Fitting an antibody to a DUF3055 family protein

A surface that mixes glutamates with aromatic and aliphatic side chains poses a chemical problem: a binder has to cover the greasy groups without stranding the charges away from water. Such a site occurs on this target, a DUF3055 family protein from Bacillales.

Target sequence: MEKYIVLTNKDTFQTVLENEGLEPVETYHFYFFDKLKSKYTIAKVLDDSIKIQLFEEYEGKEYVNHIGVKFFETFGTIEAAREELNEIVKASGNSEDSQHSKLVKSEDVAV

Starting antibody Fv: VH: QVQLQESGPGLVKPSQTLSLTCSFSGFSIDTFDVAVGWIRQPSGKGLEWLAYIRLFDRLAYNPSLKSRLTISKDTSKNQVSLKITSVTAADTAVYFCARSKGQVINYWGQGTLVTVSS VL: DIQMTQSTSSLSASVGDRVTITCRASQRIGNAVAWYQQKPGKAVKLLIYYRNNLKSGVPSRFSGSGSGTDYTLTISSLQQEDFATYFCQQPYTLPYTFGQGTKLEIK

Modelled complex:
């Protein structure tokens, strides 16, 4: 069975994508007023036993946690993960903002 | 399949503590990017956000009520609780629990009426 | 605290009408506005988030617009089931705050 999760990176919240048990598949950039606000990565889970490193800022303090896959909503298909991401980030009747980012396999890992 | 249901005492006397429980299904409160919170609505009036709680017990309270509010979760029971101390007639309202994902409140319970009366 | 103001508390319209409900924030909220529908005896429903994104399952006759501090919810052709109270909300900064609501009544 295939298993996908969505990893979120924003100002106060960073998940570490480099993990032997994860395969990043697609990355999406979310903009507010033309500023990059968050990045979402759909990743395939290769090993359910992994821990994902998480950095969080809360009340002026920094926290580092290692959390298992069970703390993420999982999806059986990449299409299901895409639909969930659309609900989280944005979707509109005109879809213009979502169409701007075209779905791309995560080939541009250099940035 | 996401569902939330509030339960509460119905009637509370002034100066007592109001205790509310939200029971939910279709998700776990210990899910990345998910929060459960409370909103209230006095009769014929607008909505007032009270508090939320999320993974790692990260929480926030409405500053106007902070000294009287306590929110907590019980992940194993899929429950979130709210206490409001020293209630007055101004606390009479319908109380809603709701789930957020990101900053979006996307599912609400049907609400439970709490009346503060002597 | 960011105040959300819906200047109209009640609005009367007929089935088939185009209805616009307005909401003003006391400061810029980065288009983060959400809109909710409340009917008596039913759970509140999210209609629109981040200004113009429809929640899955919401009819396409609902739309949102605006920028800066001024936002609108539009129902392009009013239906009988749209009789309800509508609230705007900002999730941009804590505490989250709501408009006072606009009750949509059918003539």
């Amino acid at each position: 069975m295939e298993k996908y999760i969505v990893l979120t990176n924003k100002d106060t919240f960073q998940t570490v994508l480099e993990n032997e048990g994860l395969e990043p598949v697609e990355t999406y950039h979310f903009y507010f007023f033309d500023k990059l606000k968050s990045k979402y990565t759909i990743a395939k889970v290769l090993d359910d036993s992994i821990k994902i490193q998480l950095f969080e800022e809360y009340e002026g303090k920094e926290y580092v946690n290692h959390i298992g896959v069970k703390f993420f909503e999982t999806f059986g298909t990449i299409e299901a993960a895409r639909e969930e991401l659309n609900e989280i980030v944005k979707a509109s009747g005109n879809s213009e903002d979502s169409q701007h980012s075209k779905l791309v396999k995560s080939e541009d890992v250099a940035v | 399949q996401v569902q939330l249901q509030e339960s509460g005492p119905g009637l509370v006397k002034p100066s007592q503590t109001l205790s509310l429980t939200c029971s939910f299904s279709g998700f776990s409160i210990d899910t990345f990017d998910v929060a459960v919170g409370w909103i209230r609505q006095p009769s014929g009036k607008g909505l007032e956000w009270l508090a939320y709680i999320r993974l790692f017990d990260r929480l926030a309270y409405n500053p106007s009520l902070k000294s009287r509010l306590t929110i907590s979760k019980d992940t194993s029971k899929n429950q979130v609780s709210l206490k409001i101390t020293s209630v007055t007639a101004a606390d009479t309202a319908v109380y809603f629990c709701a789930r957020s994902k990101g900053q979006v409140i996307n599912y609400w319970g049907q609400g439970t009426l709490v009346t503060v009366s002597s | 605290d960011i105040q959300m103001t819906q200047s109209t508390s009640s609005l009367s319209a007929s089935v088939g009408d185009r209805v616009t409900i307005t909401c003003r924030a006391s400061q810029r909220i980065g288009n983060a506005v959400a809109w909710y529908q409340q009917k008596p005896g039913k759970a509140v429903k999210l209609l629109i988030y981040y200004r113009n994104n429809l929640k899955s399952g919401v009819p396409s006759r609902f739309s949102g617009s605006g920028s800066g501090t001024d936002y609108t919810l539009t129902i392009s052709s009013l239906q009988q089931e749209d009789f309800a109270t509508y609230f705007c909300q900002q999730p941009y900064t804590l505490p989250y705050t709501f408009g006072q609501g606009t009750k949509l009544e059918i003539k």

Binder residues are marked heavy or light, and numbering runs sequentially along each chain rather than by an antibody scheme. Every structure and effect described here is computed, not measured. Each variant is made from the best design so far, called the baseline, and compared with it.

1. Heavy R54, in CDR-H2, forms a salt bridge with target E56. Is binding worse or better with R54I? Prediction: Far worse. The variant cannot be placed reliably on the target. Isoleucine has no charge to offer the glutamate, which probably explains the loss.

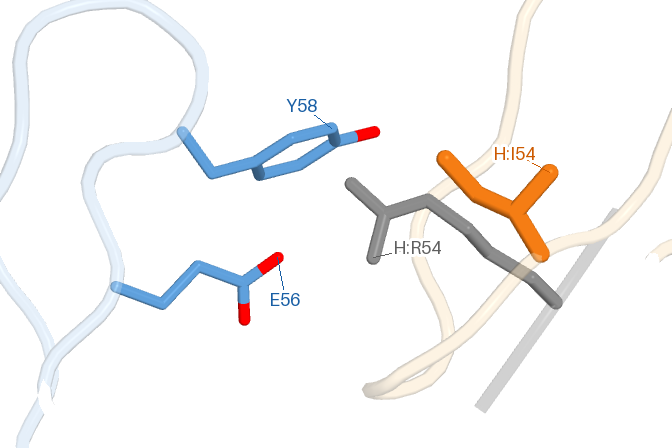
Heavy R54I laid onto the baseline pose near target E56 and Y58, with the old side chain gray, the new one orange and target residues blue. The close-ups each come from a single predicted structure, whose polar contacts are dashed; the text follows the consensus of the predictions, so the two can differ.

2. Heavy R58, in CDR-H2, pairs with target E56 and lies against Y58 and Y63. Light G30, in CDR-L1, grazes target F32 and F33. Is heavy R58K with light G30Q better, worse or a tie? Prediction: Worse, by a wide margin. No dependable structure emerges, and this variant alone cannot assign the loss to either mutation.

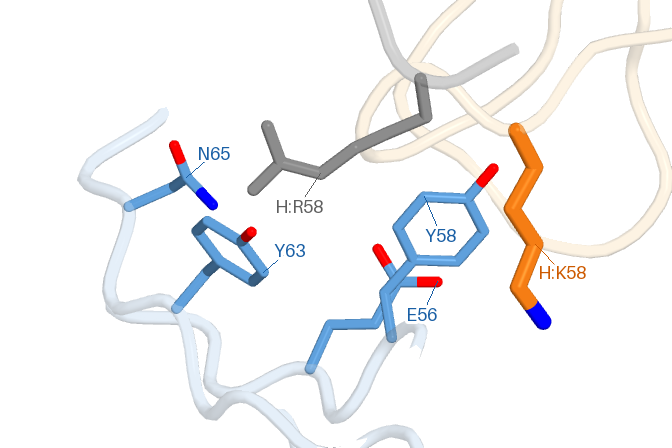
Heavy R58K with target E56, Y58, Y63 and N65.

3. Light N52, in CDR-L2, just brushes target S92. Does N52L weaken the interaction? Prediction: No, it is essentially unaffected, and the baseline stays. In a shifted pose, the leucine's backbone hydrogen-bonds to target S92, and the residue meets target D97. Nearby light residues gain contacts, but heavy K101 loses target I88 and light Y49 loses contacts with target N86 and E87. These changes may cancel.

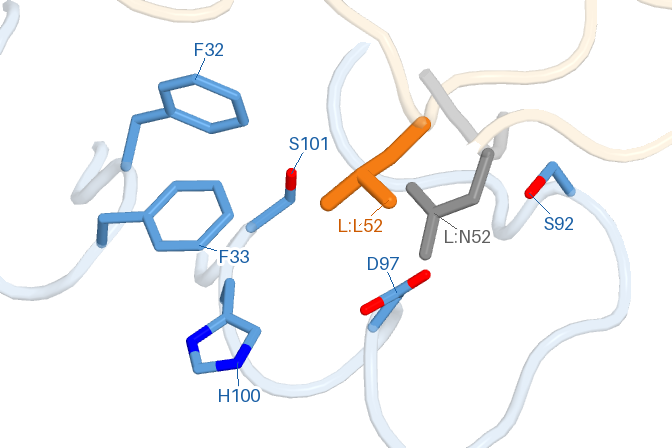
Light N52L with target F32, F33, S92 and D97.

4. Heavy L55, in CDR-H2, rests on target F71. How does L55I compare with the baseline? Prediction: It probably falls far short. Its placement is uncertain. The two isomers are similarly hydrophobic, so shape is the likely issue: branching closer to the backbone may spoil the fit against the ring.

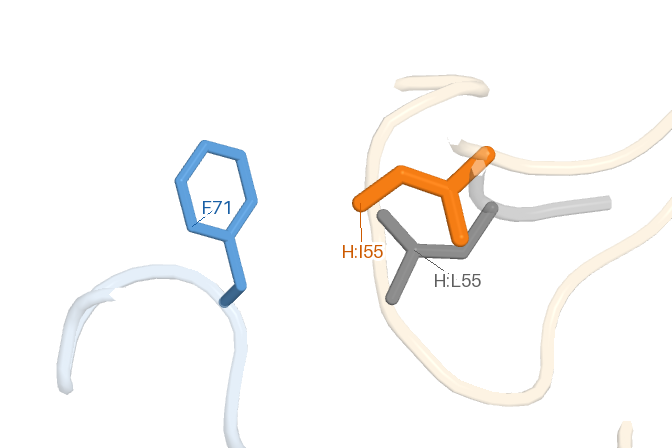
Heavy L55I with target F71.

5. Heavy R54 pairs with target E56, while heavy F56, in the same loop, covers target L54, N65 and I67. Would you keep or drop R54K with F56Y? Prediction: Drop it; modelled binding suffers greatly. There is no trustworthy pose to inspect. Lysine may pair less well, or the added hydroxyl may sit poorly on a largely nonpolar patch, but the effects cannot be separated.

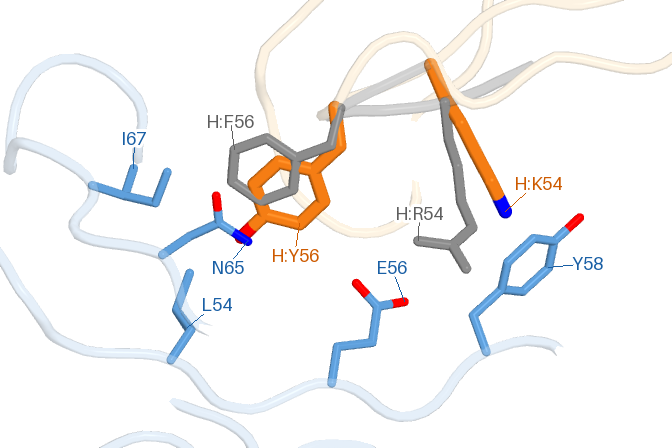
Heavy R54K and F56Y with target L54, E56, Y58, N65 and I67.

6. Heavy N106, in CDR-H3, makes only glancing contact with target E87. Is N106L worth making? Prediction: Probably not; binding is expected to fall. The complex is not modelled with confidence, and so slight an original contact does not explain the loss.

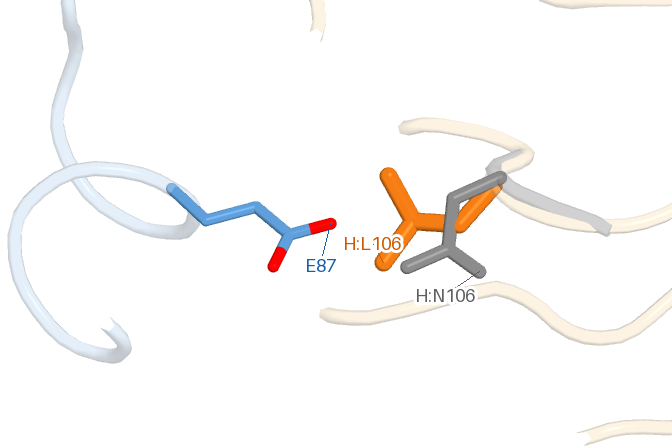
Heavy N106L laid onto the baseline pose near target E87.

7. Light Y50, in CDR-L2, leans on target F32. Is binding worse or better with Y50F? Prediction: Neither; it is about the same, so tyrosine stays. The phenylalanine only skims target I88, suggesting that neither the hydroxyl nor the contact with target F32 contributes much here.

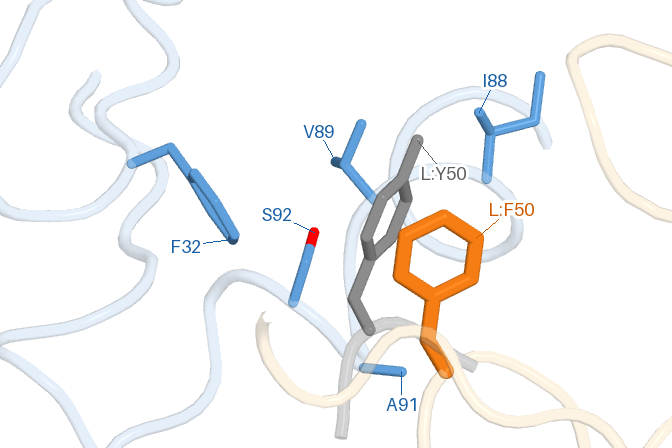
Light Y50F with target F32, I88, A91 and S92.

8. Heavy K101, in CDR-H3, forms salt bridges with target E73 and E84 and lies along I88. Light N53, in CDR-L2, touches target K90 and A91 and hydrogen-bonds to the backbone of A91 and S92. Is heavy K101W with light N53S better, worse or a tie? Prediction: Worse. No clear binding arrangement results. Tryptophan cannot form salt bridges and serine has less reach than asparagine, so either mutation could be responsible.

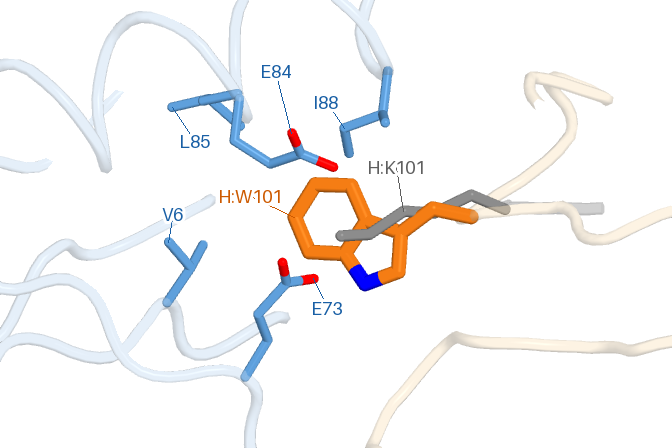
Heavy K101W with target E73, E84 and I88.

9. Heavy F32, in CDR-H1, contacts target T8, F13, T15, L54 and F72, and shares a backbone hydrogen bond with F71. Does F32V weaken the interaction? Prediction: No, it is expected to tighten, and this variant becomes the baseline. Valine retains the backbone bond and the packing against target F13 and F72. The ring may have been crowded: touching more residues need not mean fitting better.

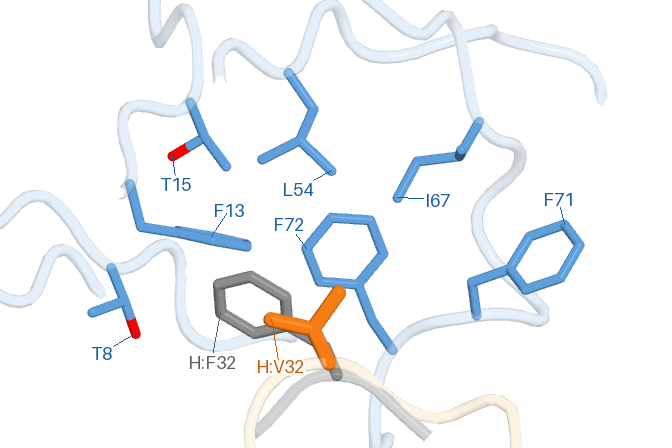
Heavy F32V with target T8, F13, T15, L54, F71 and F72.

10. Heavy R58 still pairs with target E56 beside Y58 and Y63. How does R58K alone compare with the baseline? Prediction: It probably underperforms badly. Its position on the target is unresolved. Lysine retains the positive charge, so charge alone appears insufficient; it may lack a flat group to lay against target Y58.

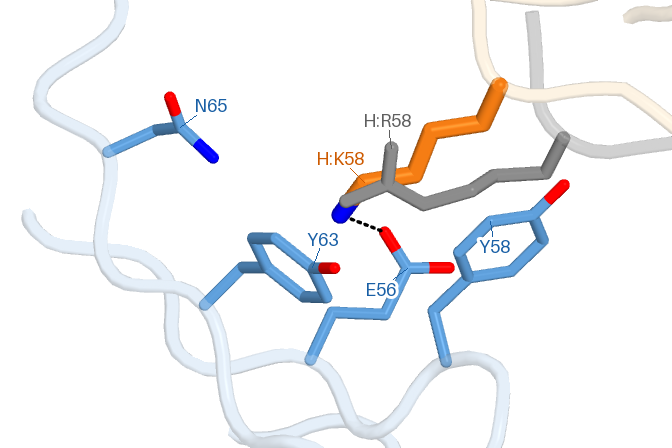
Heavy R58K beside target E56, Y58, Y63 and N65.

11. The backbone of heavy L59, in CDR-H2, hydrogen-bonds to target Y58, while heavy G102, in CDR-H3, has no consistent contact. Would you keep or drop L59V with G102Y? Prediction: Keep it; modelled binding improves, and both mutations enter the baseline. Valine preserves the backbone bond, and tyrosine reaches target Y40 and the helix residues E84 and I88. Heavy D33 also gains a hydrogen bond to target T8, and light Y49 meets target I88. Filling empty space with a ring plausibly helps, though neither mutation is tested alone.

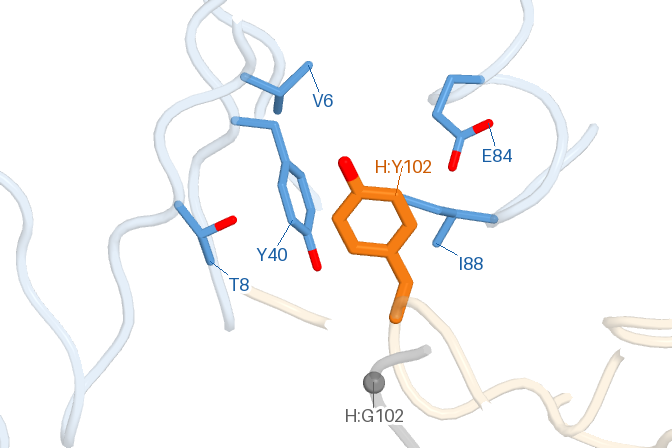
Heavy G102Y with target T8, Y40, E84 and I88.

12. Heavy F56 sits on the target strand residues L54, N65 and I67. Is F56H worth making? Prediction: Probably not; binding is expected to fall steeply. No reliable pose is found. Histidine is aromatic but smaller and more polar, and probably covers the leucine and isoleucine less well.

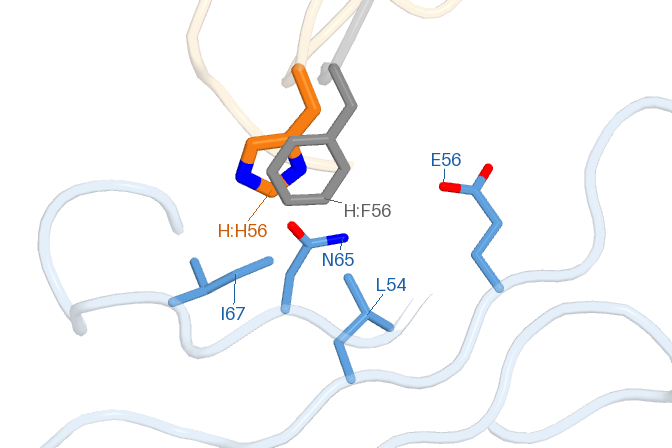
Heavy F56H with target L54, E56, N65 and I67.

13. Light P91, in CDR-L3, makes no lasting contact with the target. Is binding worse or better with P91Y? Prediction: Better, and the mutation joins the baseline. The tyrosine hydrogen-bonds to the backbone of target A91 and the pose shifts. Heavy V104 and light Y49 now touch that alanine, and heavy Y102 hydrogen-bonds to target E84. Heavy T31, D33 and Y102 lose contacts with target F72, T8 and Y40, respectively. A closer fit along the helix seems to outweigh those losses.

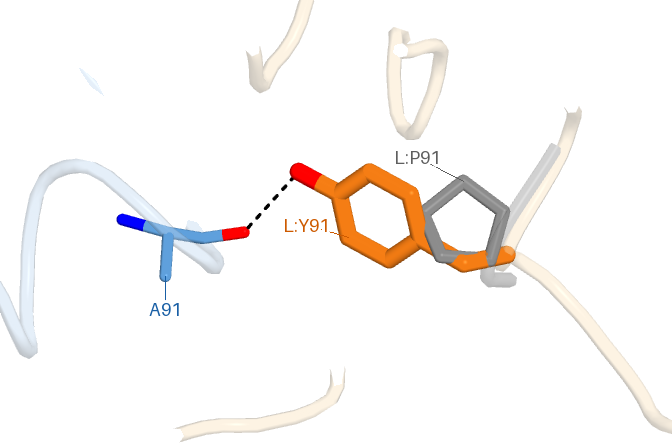
Light P91Y near target A91, with the previous binder laid onto the new pose.

14. Heavy F56 continues to cover target L54, N65 and I67. Is F56S better, worse or a tie? Prediction: Much worse. The variant has no well-defined placement. Small, polar serine would probably leave this hydrophobic surface uncovered.

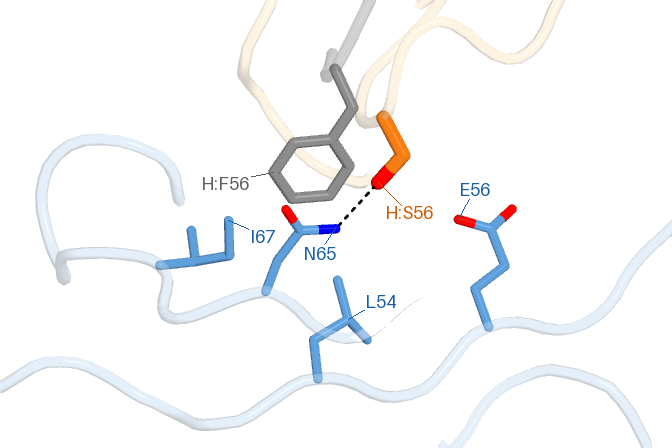
Heavy F56S with target L54, E56, N65 and I67.

15. Heavy R58 has its salt bridge to target E56 and its contacts with target Y58 and Y63. Does R58H weaken the interaction? Prediction: No, the computed interaction tightens, and histidine is carried forward. It packs against target Y58, giving up the salt bridge and Y63, while light Y50 loses contact with target N94. Histidine and arginine both have a flat group that lysine lacks, so shape may matter more than charge. The contacts do not explain why histidine surpasses arginine.

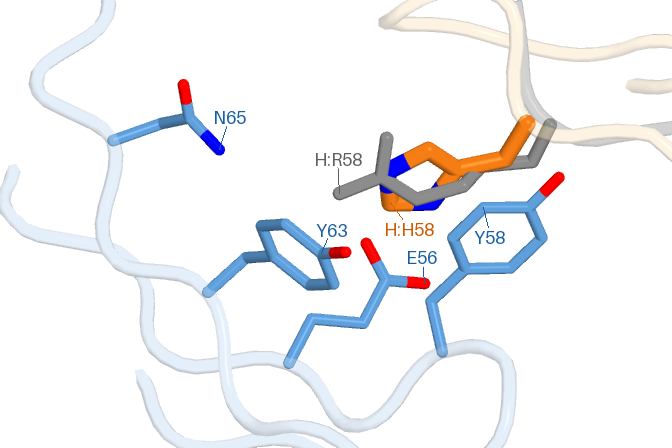
Heavy R58H with target E56, Y58, Y63 and N65.

16. Heavy L55 remains against target F71. How does L55D compare with the baseline? Prediction: It probably does far worse, and leucine stays. The modelled complex is too uncertain to read. A carboxylate is costly to strip of water and is likely a poor partner for a phenyl ring, especially near an acidic surface.

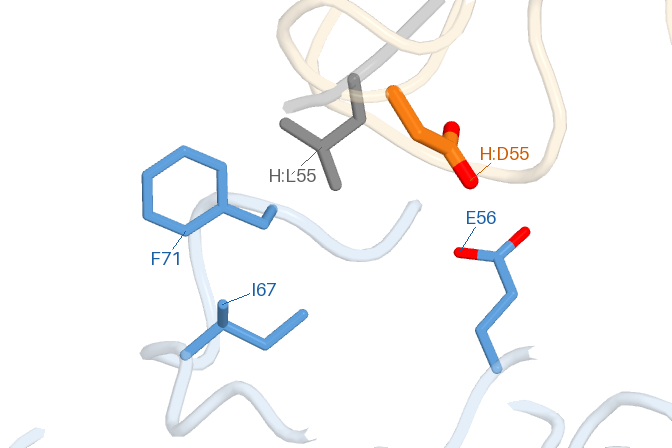
Heavy L55D laid onto the baseline pose near target E56, I67 and F71.

The best design carries heavy F32V, R58H, L59V and G102Y with light P91Y. It is predicted to bind far better than the start, and its interface is modelled with confidence.

Final sequence: VH: QVQLQESGPGLVKPSQTLSLTCSFSGFSIDTVDVAVGWIRQPSGKGLEWLAYIRLFDHVAYNPSLKSRLTISKDTSKNQVSLKITSVTAADTAVYFCARSKYQVINYWGQGTLVTVSS VL: DIQMTQSTSSLSASVGDRVTITCRASQRIGNAVAWYQQKPGKAVKLLIYYRNNLKSGVPSRFSGSGSGTDYTLTISSLQQEDFATYFCQQYYTLPYTFGQGTKLEIK

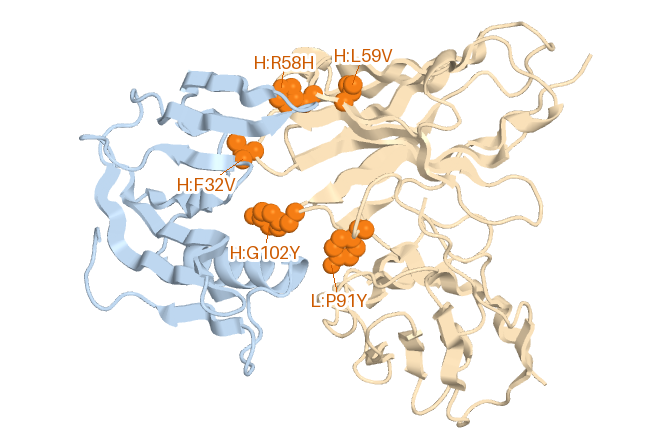
The whole final complex, with the target pale blue, the binder pale orange and the side chains that differ from the start shown as orange spheres.

Against this target, the predictions favor a closely fitted CDR-H2: arginine at heavy 54 for target E56, leucine at heavy 55 on target F71, and phenylalanine at heavy 56 over target L54 and I67. Heavy 58 appears to need a flat group against target Y58, with histidine ahead of arginine. At heavy 32, compact valine is preferred to phenylalanine beside target F13 and F72.

Along the target helix, the favored design has tyrosine at light 91 bonding to the backbone of target A91, tyrosine at heavy 102 against target E84 and I88, and lysine at heavy 101 between target E73 and E84. The evidence for the last two comes only from paired mutations. Light 50 and 52 tolerate the substitutions tried.

The predictions argue against polar replacements at heavy 55 and 56, isoleucine at heavy 54 and leucine at heavy 106. They also discourage trusting a swap because it looks conservative: heavy L55I and R58K preserve the general chemistry, yet each carries a large predicted cost.